Student: The target is a bacterial thioredoxin family protein, or possibly one domain of it: MAPKSGAAIQVMGTGCASCHTLLENTQEAVRSLGLNVDVEYVQDMATIAGYGVMSLPALVVHGKVVSTGKVLKPAQIEALLKDGKE

The starting binder is a nanobody, numbered sequentially along its chain: EVQLQASGGGLVQAGGSLRLSCAASGSIYNPYTLAWYRQSPGKERELVAKSIRGITYYADSVKGRFTISNDAAKNTVDLQMNSLKPEDTAVYYCNAIFRGKYGDGPYHTIVWGQGTQVTVSS

Predicted structure:
Amino acid sequence: MAPKSGAAIQVMGTGCASCHTLLENTQEAVRSLGLNVDVEYVQDMATIAGYGVMSLPALVVHGKVVSTGKVLKPAQIEALLKDGKE
Amino acid sequence: EVQLQASGGGLVQAGGSLRLSCAASGSIYNPYTLAWYRQSPGKERELVAKSIRGITYYADSVKGRFTISNDAAKNTVDLQMNSLKPEDTAVYYCNAIFRGKYGDGPYHTIVWGQGTQVTVSS
């Protein structure tokens, strides 16, 4: 039930190009929605395992894993962030 | 699919040595990253050592005492632990990251091994 401690929006990855693309797209989506939050980039595999993530890159919103193994486009991320506002 | 099996744990006196081994099973073994983590009771799991394409990194607490090595012929990743201290007592886990292929979802797949207990007595 309780989400993990951490930033409201987290991108998880290995530092590879596709993982950085998800990070950049997430930052763009945050700016586009006018949200005043920082996007945390998480690379520690123990932390990632604590969320039950088994595929990278991943997007976590308010402690809930909303995407794994995909590089979402900004519009897709915006939709997920709107759903996660509740 | 690849599965990991960690072994080599046990009870050892402070100052002693132990070698952990993480064997891969499955039809394909081509990891992007190989790593060892450990977890003491009541603490978070922490990185001990990792290897990315042969480039190694060690936590400060083990640097100079532990050595990670990879044997592609045996499909193992080993952790040589020397000059062991009671604070090294933990469950040790191996971890591998593989690149996904054939465009079916994940870009990288994360695999964890079962843990092996290391106990260092004074």

Which site are we looking at?

Tutor: A patch of loops and helices around the target's Cys16 and Cys19, though the starting nanobody has no reliable pose. All structures and binding changes here are computed, not measured.

Student: Up, down or flat: predicted binding after Ile52Arg + Ile97Val?

Tutor: Up, and a convincing pose appears. Arg52 in CDR2 hydrogen-bonds to the backbone of target Thr14, while Val97 in CDR3 rests against target Met45. Either mutation, or both, could be responsible. This becomes the parent sequence.

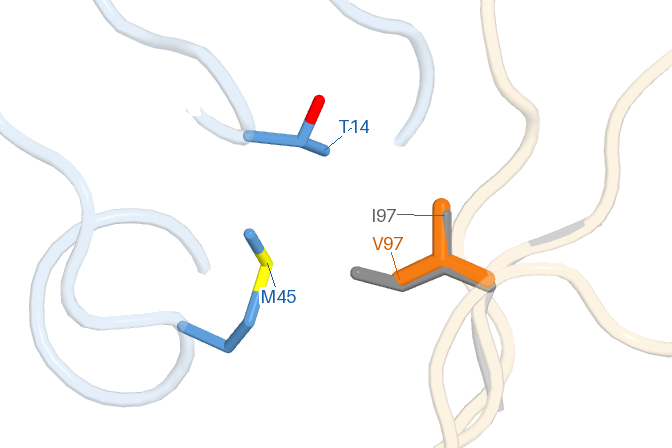
Ile97Val with target Thr14 and Met45, showing the old side chain in gray, the new in orange and target residues in blue. Throughout, dashed lines are the polar contacts of just the one model drawn; only those that persist from model to model count as bonds in the text.

Student: True or false: Asn95Asp + Tyr107Leu would outperform the parent in predicted binding.

Tutor: False, it falls far short and has no dependable pose. In the parent, these CDR3 residues lie against target Met45 and Gly69 respectively. This variant alone cannot show which mutation is responsible.

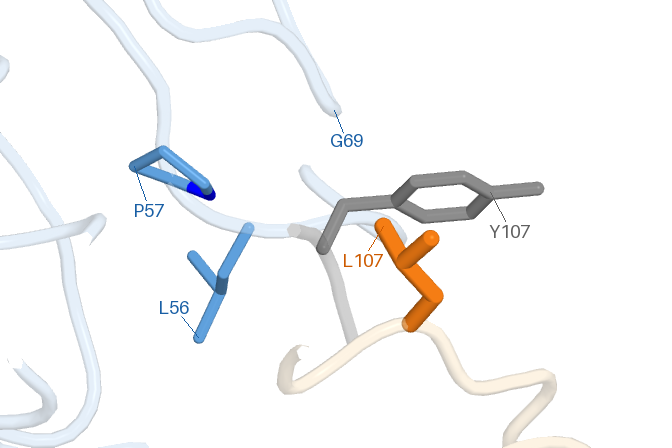
Tyr107Leu, overlaid on the parent's pose, with target Leu56, Pro57 and Gly69.

Student: Which way, if any, does Asn95Asp alone move predicted binding?

Tutor: Sharply downward, again without a clear pose, so it suffices to explain the previous drop. Aspartate keeps asparagine's size but adds a charge, probably unwelcome against the target's nonpolar Met45.

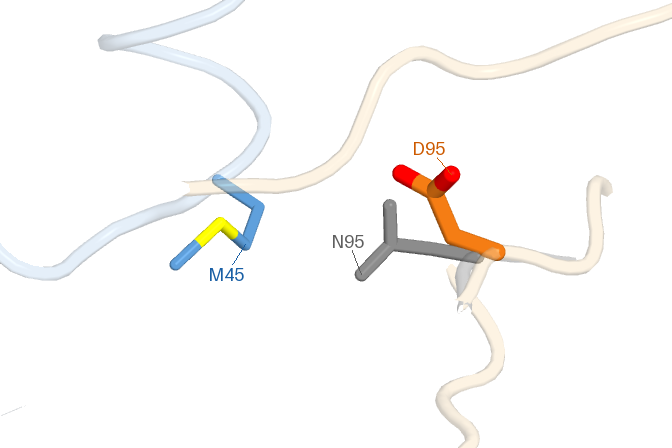
Asn95Asp, overlaid on the parent's pose, with target Met45.

Student: Should I expect His108Ser to boost binding?

Tutor: No, expect a steep decline and an uncertain pose. His108 in CDR3 touches target Thr14 and Cys16, and its backbone hydrogen-bonds with that of target Leu56. Serine is probably too small to replace the ring.

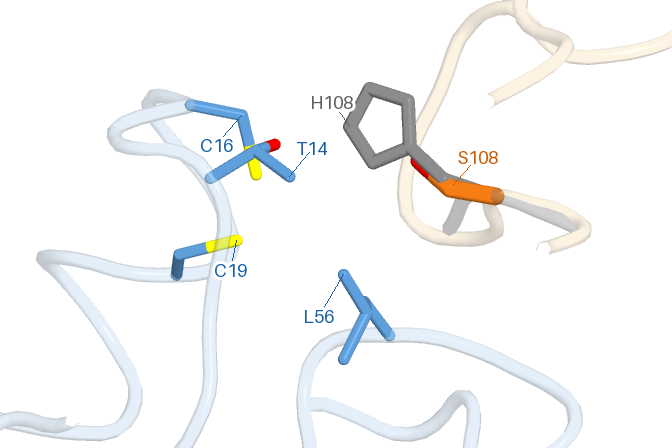
His108Ser with target Thr14, Cys16, Cys19 and Leu56.

Student: Would Arg52Lys be worth keeping?

Tutor: Not especially; predicted binding barely changes. Lysine makes the same hydrogen bond to the target's Thr14 backbone, so either long, positive side chain seems adequate. Arg52 stays.

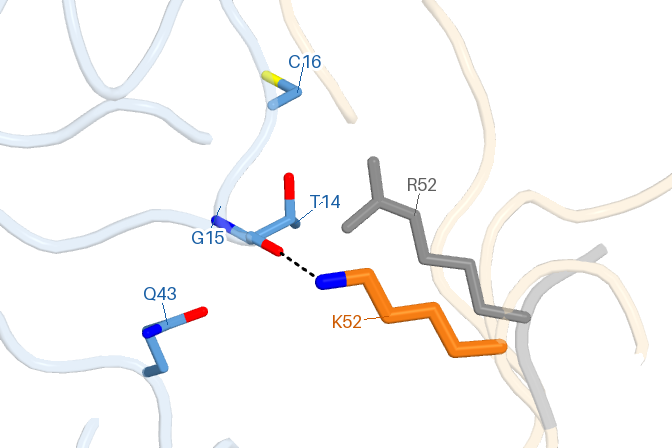
Arg52Lys with target Thr14, Gly15, Cys16 and Gln43.

Student: Asn95His + Ile110Val: up, down or flat?

Tutor: Far down in the prediction, with no settled pose. The parent's Ile110, in CDR3, nestles among target Met45, Val53, Met54 and Leu56, with a backbone-to-backbone hydrogen bond to Met54. Valine may underfill that space, or histidine may crowd Met45; the effects cannot be separated.

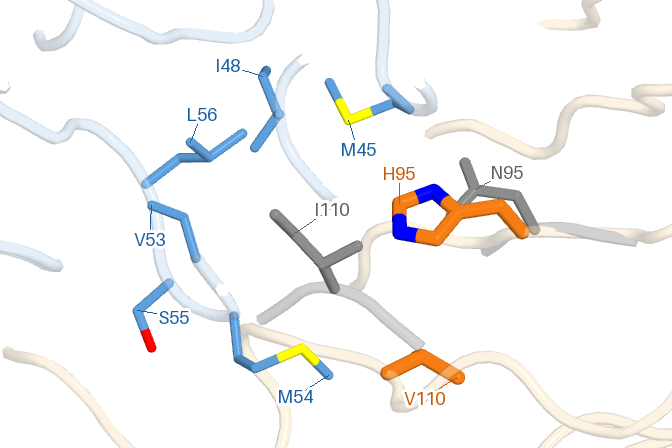
Asn95His + Ile110Val, overlaid on the parent's pose, with target Met45, Val53, Met54 and Leu56.

Student: True or false: Pro106Trp + Ile110Trp is predicted to beat the parent.

Tutor: False, it does much worse and the pose becomes unreliable. Pro106 in CDR3 has a backbone hydrogen bond to target Ser18. Replacing proline may loosen the loop, and tryptophan may overfill Ile110's space, but neither mutation is isolated.

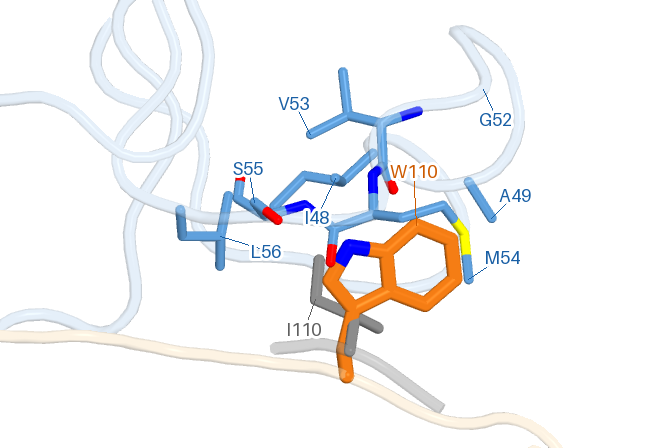
Ile110Trp, overlaid on the parent's pose, with target Val53, Met54 and Leu56.

Student: In what direction would Thr109Leu move predicted binding?

Tutor: It stays about level. Thr109 in CDR3 only grazes target Met54, and leucine just brushes Met54 and Ser55. A greasier side chain presumably gains little with so little to bury. Thr109 remains.

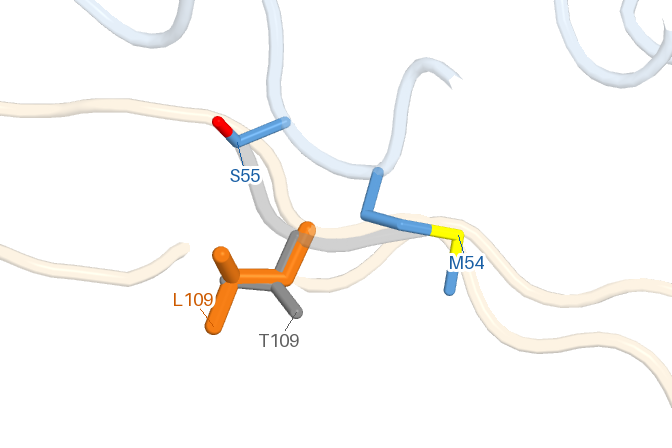
Thr109Leu with target Met54 and Ser55.

Student: Should I expect a boost from Tyr107His?

Tutor: No, expect little change. Tyrosine sits against target Gly69, whereas histidine skims target Leu56, Pro57, Gly69 and Lys70. Tyrosine's particular ring seems dispensable, but the parent is unchanged.

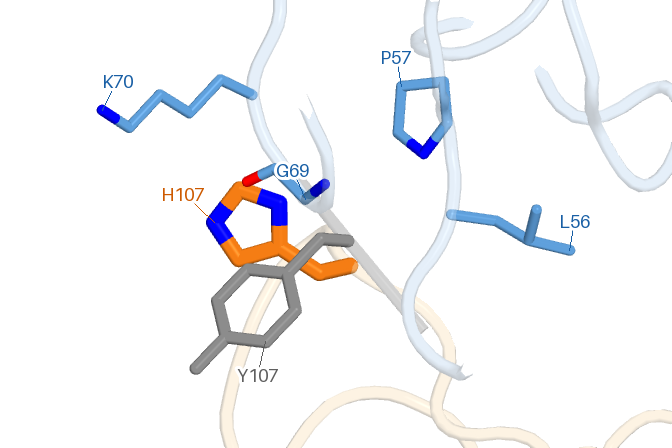
Tyr107His with target Leu56, Pro57, Gly69 and Lys70.

Student: Is Ile110Leu worth adopting?

Tutor: No, predicted binding declines, and the pose is no longer trustworthy. Leucine matches isoleucine in size and greasiness but branches farther from the backbone. That suggests shape matters among target Met45, Val53, Met54 and Leu56.

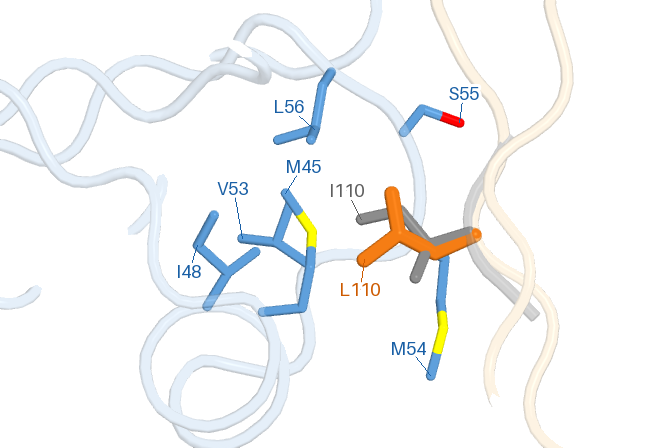
Ile110Leu with target Met45, Val53, Met54 and Leu56.

Student: Up, down or flat for Tyr107Leu alone?

Tutor: Up, by the prediction. The side chain's contact shifts from target Gly69 to Pro57, whose nonpolar ring plausibly suits leucine better than it suits tyrosine or histidine. Its earlier pairing with Asn95Asp masks this benefit. Leu107 joins the parent sequence.

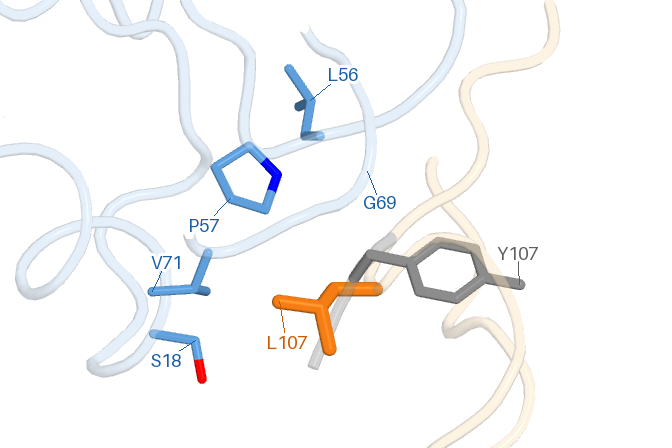
Tyr107Leu with target Leu56, Pro57, Gly69 and Val71.

Student: True or false: Arg52Ile + Ile110Arg would outperform this parent.

Tutor: False, predicted binding is far weaker, with no credible pose. Isoleucine's side chain cannot make Arg52's hydrogen bond to target Thr14, and arginine brings charge to the greasy patch around target Met54. Either could hurt.

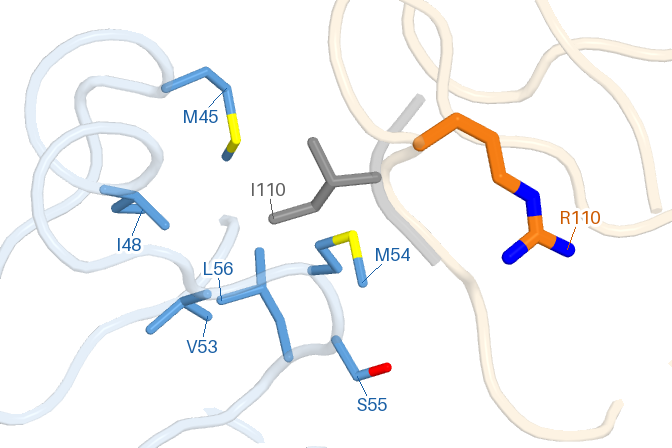
Ile110Arg, overlaid on the parent's pose, with target Met45, Val53, Met54 and Leu56.

Student: Where does Tyr32Phe take predicted binding?

Tutor: Essentially nowhere. This CDR1 ring keeps its contact with target Thr14 and adds Cys16, while the binder's Leu107 gains a backbone hydrogen bond with target Gly69. The hydroxyl appears unnecessary, and the contacts don't explain why these additions bring no gain. Tyr32 stays.

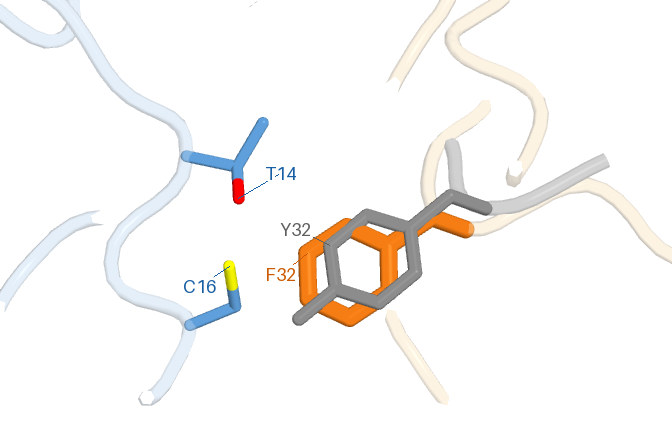
Tyr32Phe with target Thr14 and Cys16.

Student: Should I expect Ile110Asp to help binding?

Tutor: No, expect a large loss and no firm pose. Aspartate likely gives up isoleucine's hydrophobic packing and leaves a charge poorly compensated among the target's methionines, valine and leucine.

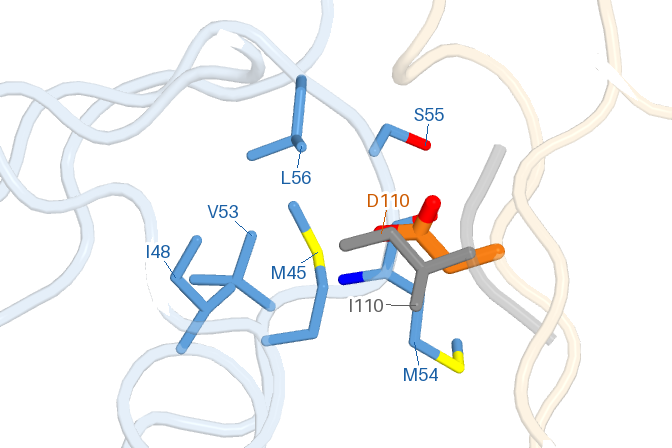
Ile110Asp, overlaid on the parent's pose, with target Met45, Val53, Met54 and Leu56.

Student: Would Ile110Phe be worth keeping?

Tutor: No, predicted binding drops heavily and the pose is doubtful. Phenylalanine is nonpolar, but its broad ring probably fits badly between target Met45 and Leu56. As with leucine, hydrophobicity alone seems insufficient.

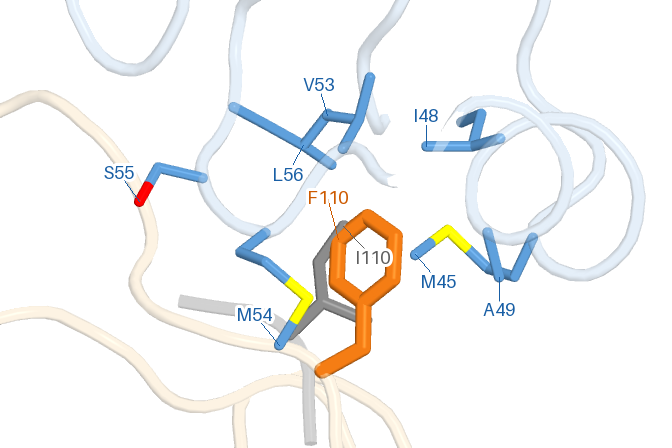
Ile110Phe with target Met45, Val53, Met54 and Leu56.

Student: Up, down or flat: predicted binding after His108Phe?

Tutor: Far up. In this parent, histidine touches target Thr14, Cys16 and Leu56 and hydrogen-bonds to Thr14. Phenylalanine loses that bond but keeps the packing and the backbone bond with Leu56, and reaches target Cys19. The binder's Pro106 now meets target Gly69 and Leu107 forms a backbone bond with it, while Ile110 loses touch with target Val53. Taken with the serine result, this suggests the spot favors a large, nonpolar ring. Phe108 is kept.

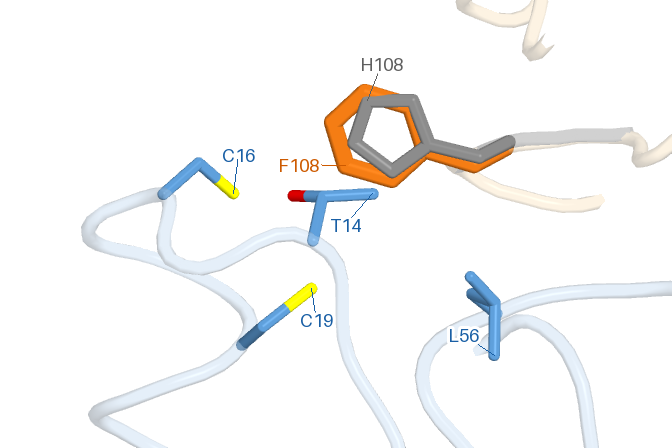
His108Phe with target Thr14, Cys16, Cys19 and Leu56.

Student: Which design is best overall?

Tutor: The one carrying Ile52Arg + Ile97Val + Tyr107Leu + His108Phe, with a confidently modelled interface and far better predicted binding than the start: EVQLQASGGGLVQAGGSLRLSCAASGSIYNPYTLAWYRQSPGKERELVAKSRRGITYYADSVKGRFTISNDAAKNTVDLQMNSLKPEDTAVYYCNAVFRGKYGDGPLFTIVWGQGTQVTVSS

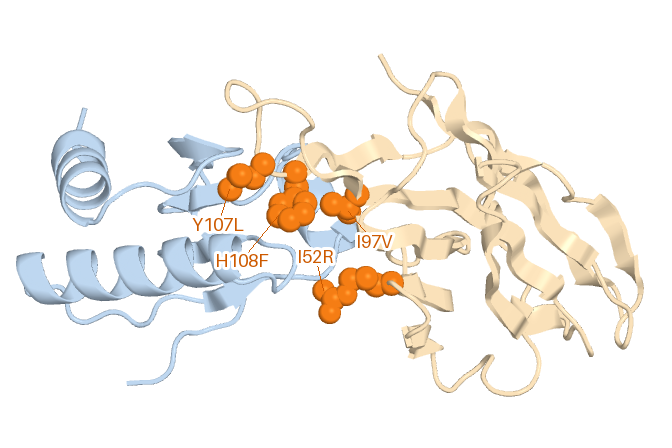
The final complex, with the target in pale blue, the binder in pale orange and side chains that differ from the start as orange spheres.

Student: So what does this target want from a binder?

Tutor: The predictions favor a CDR3 that pairs its backbone with target Met54, Leu56 and Gly69 while supplying well-fitted nonpolar side chains. That means phenylalanine at 108 beside the target's cysteines, leucine at 107 against target Pro57, and isoleucine at 110 among target Met45, Met54 and Leu56.

Neutral Asn95 and Val97 also cover target Met45. The binder's framework Tyr37, Arg45 and Trp112, never varied here, meet the target around Ala46, with Tyr37 hydrogen-bonding to Asp44 and the Met45 backbone.

There is more freedom at binder positions 32, where either ring tried serves, and 109. Position 52 accepts arginine or lysine, though its hydrogen bond is absent from the final model. The predictions argue against aspartate at 95, shrinking 108 to serine, and changing the charge or even the shape of Ile110.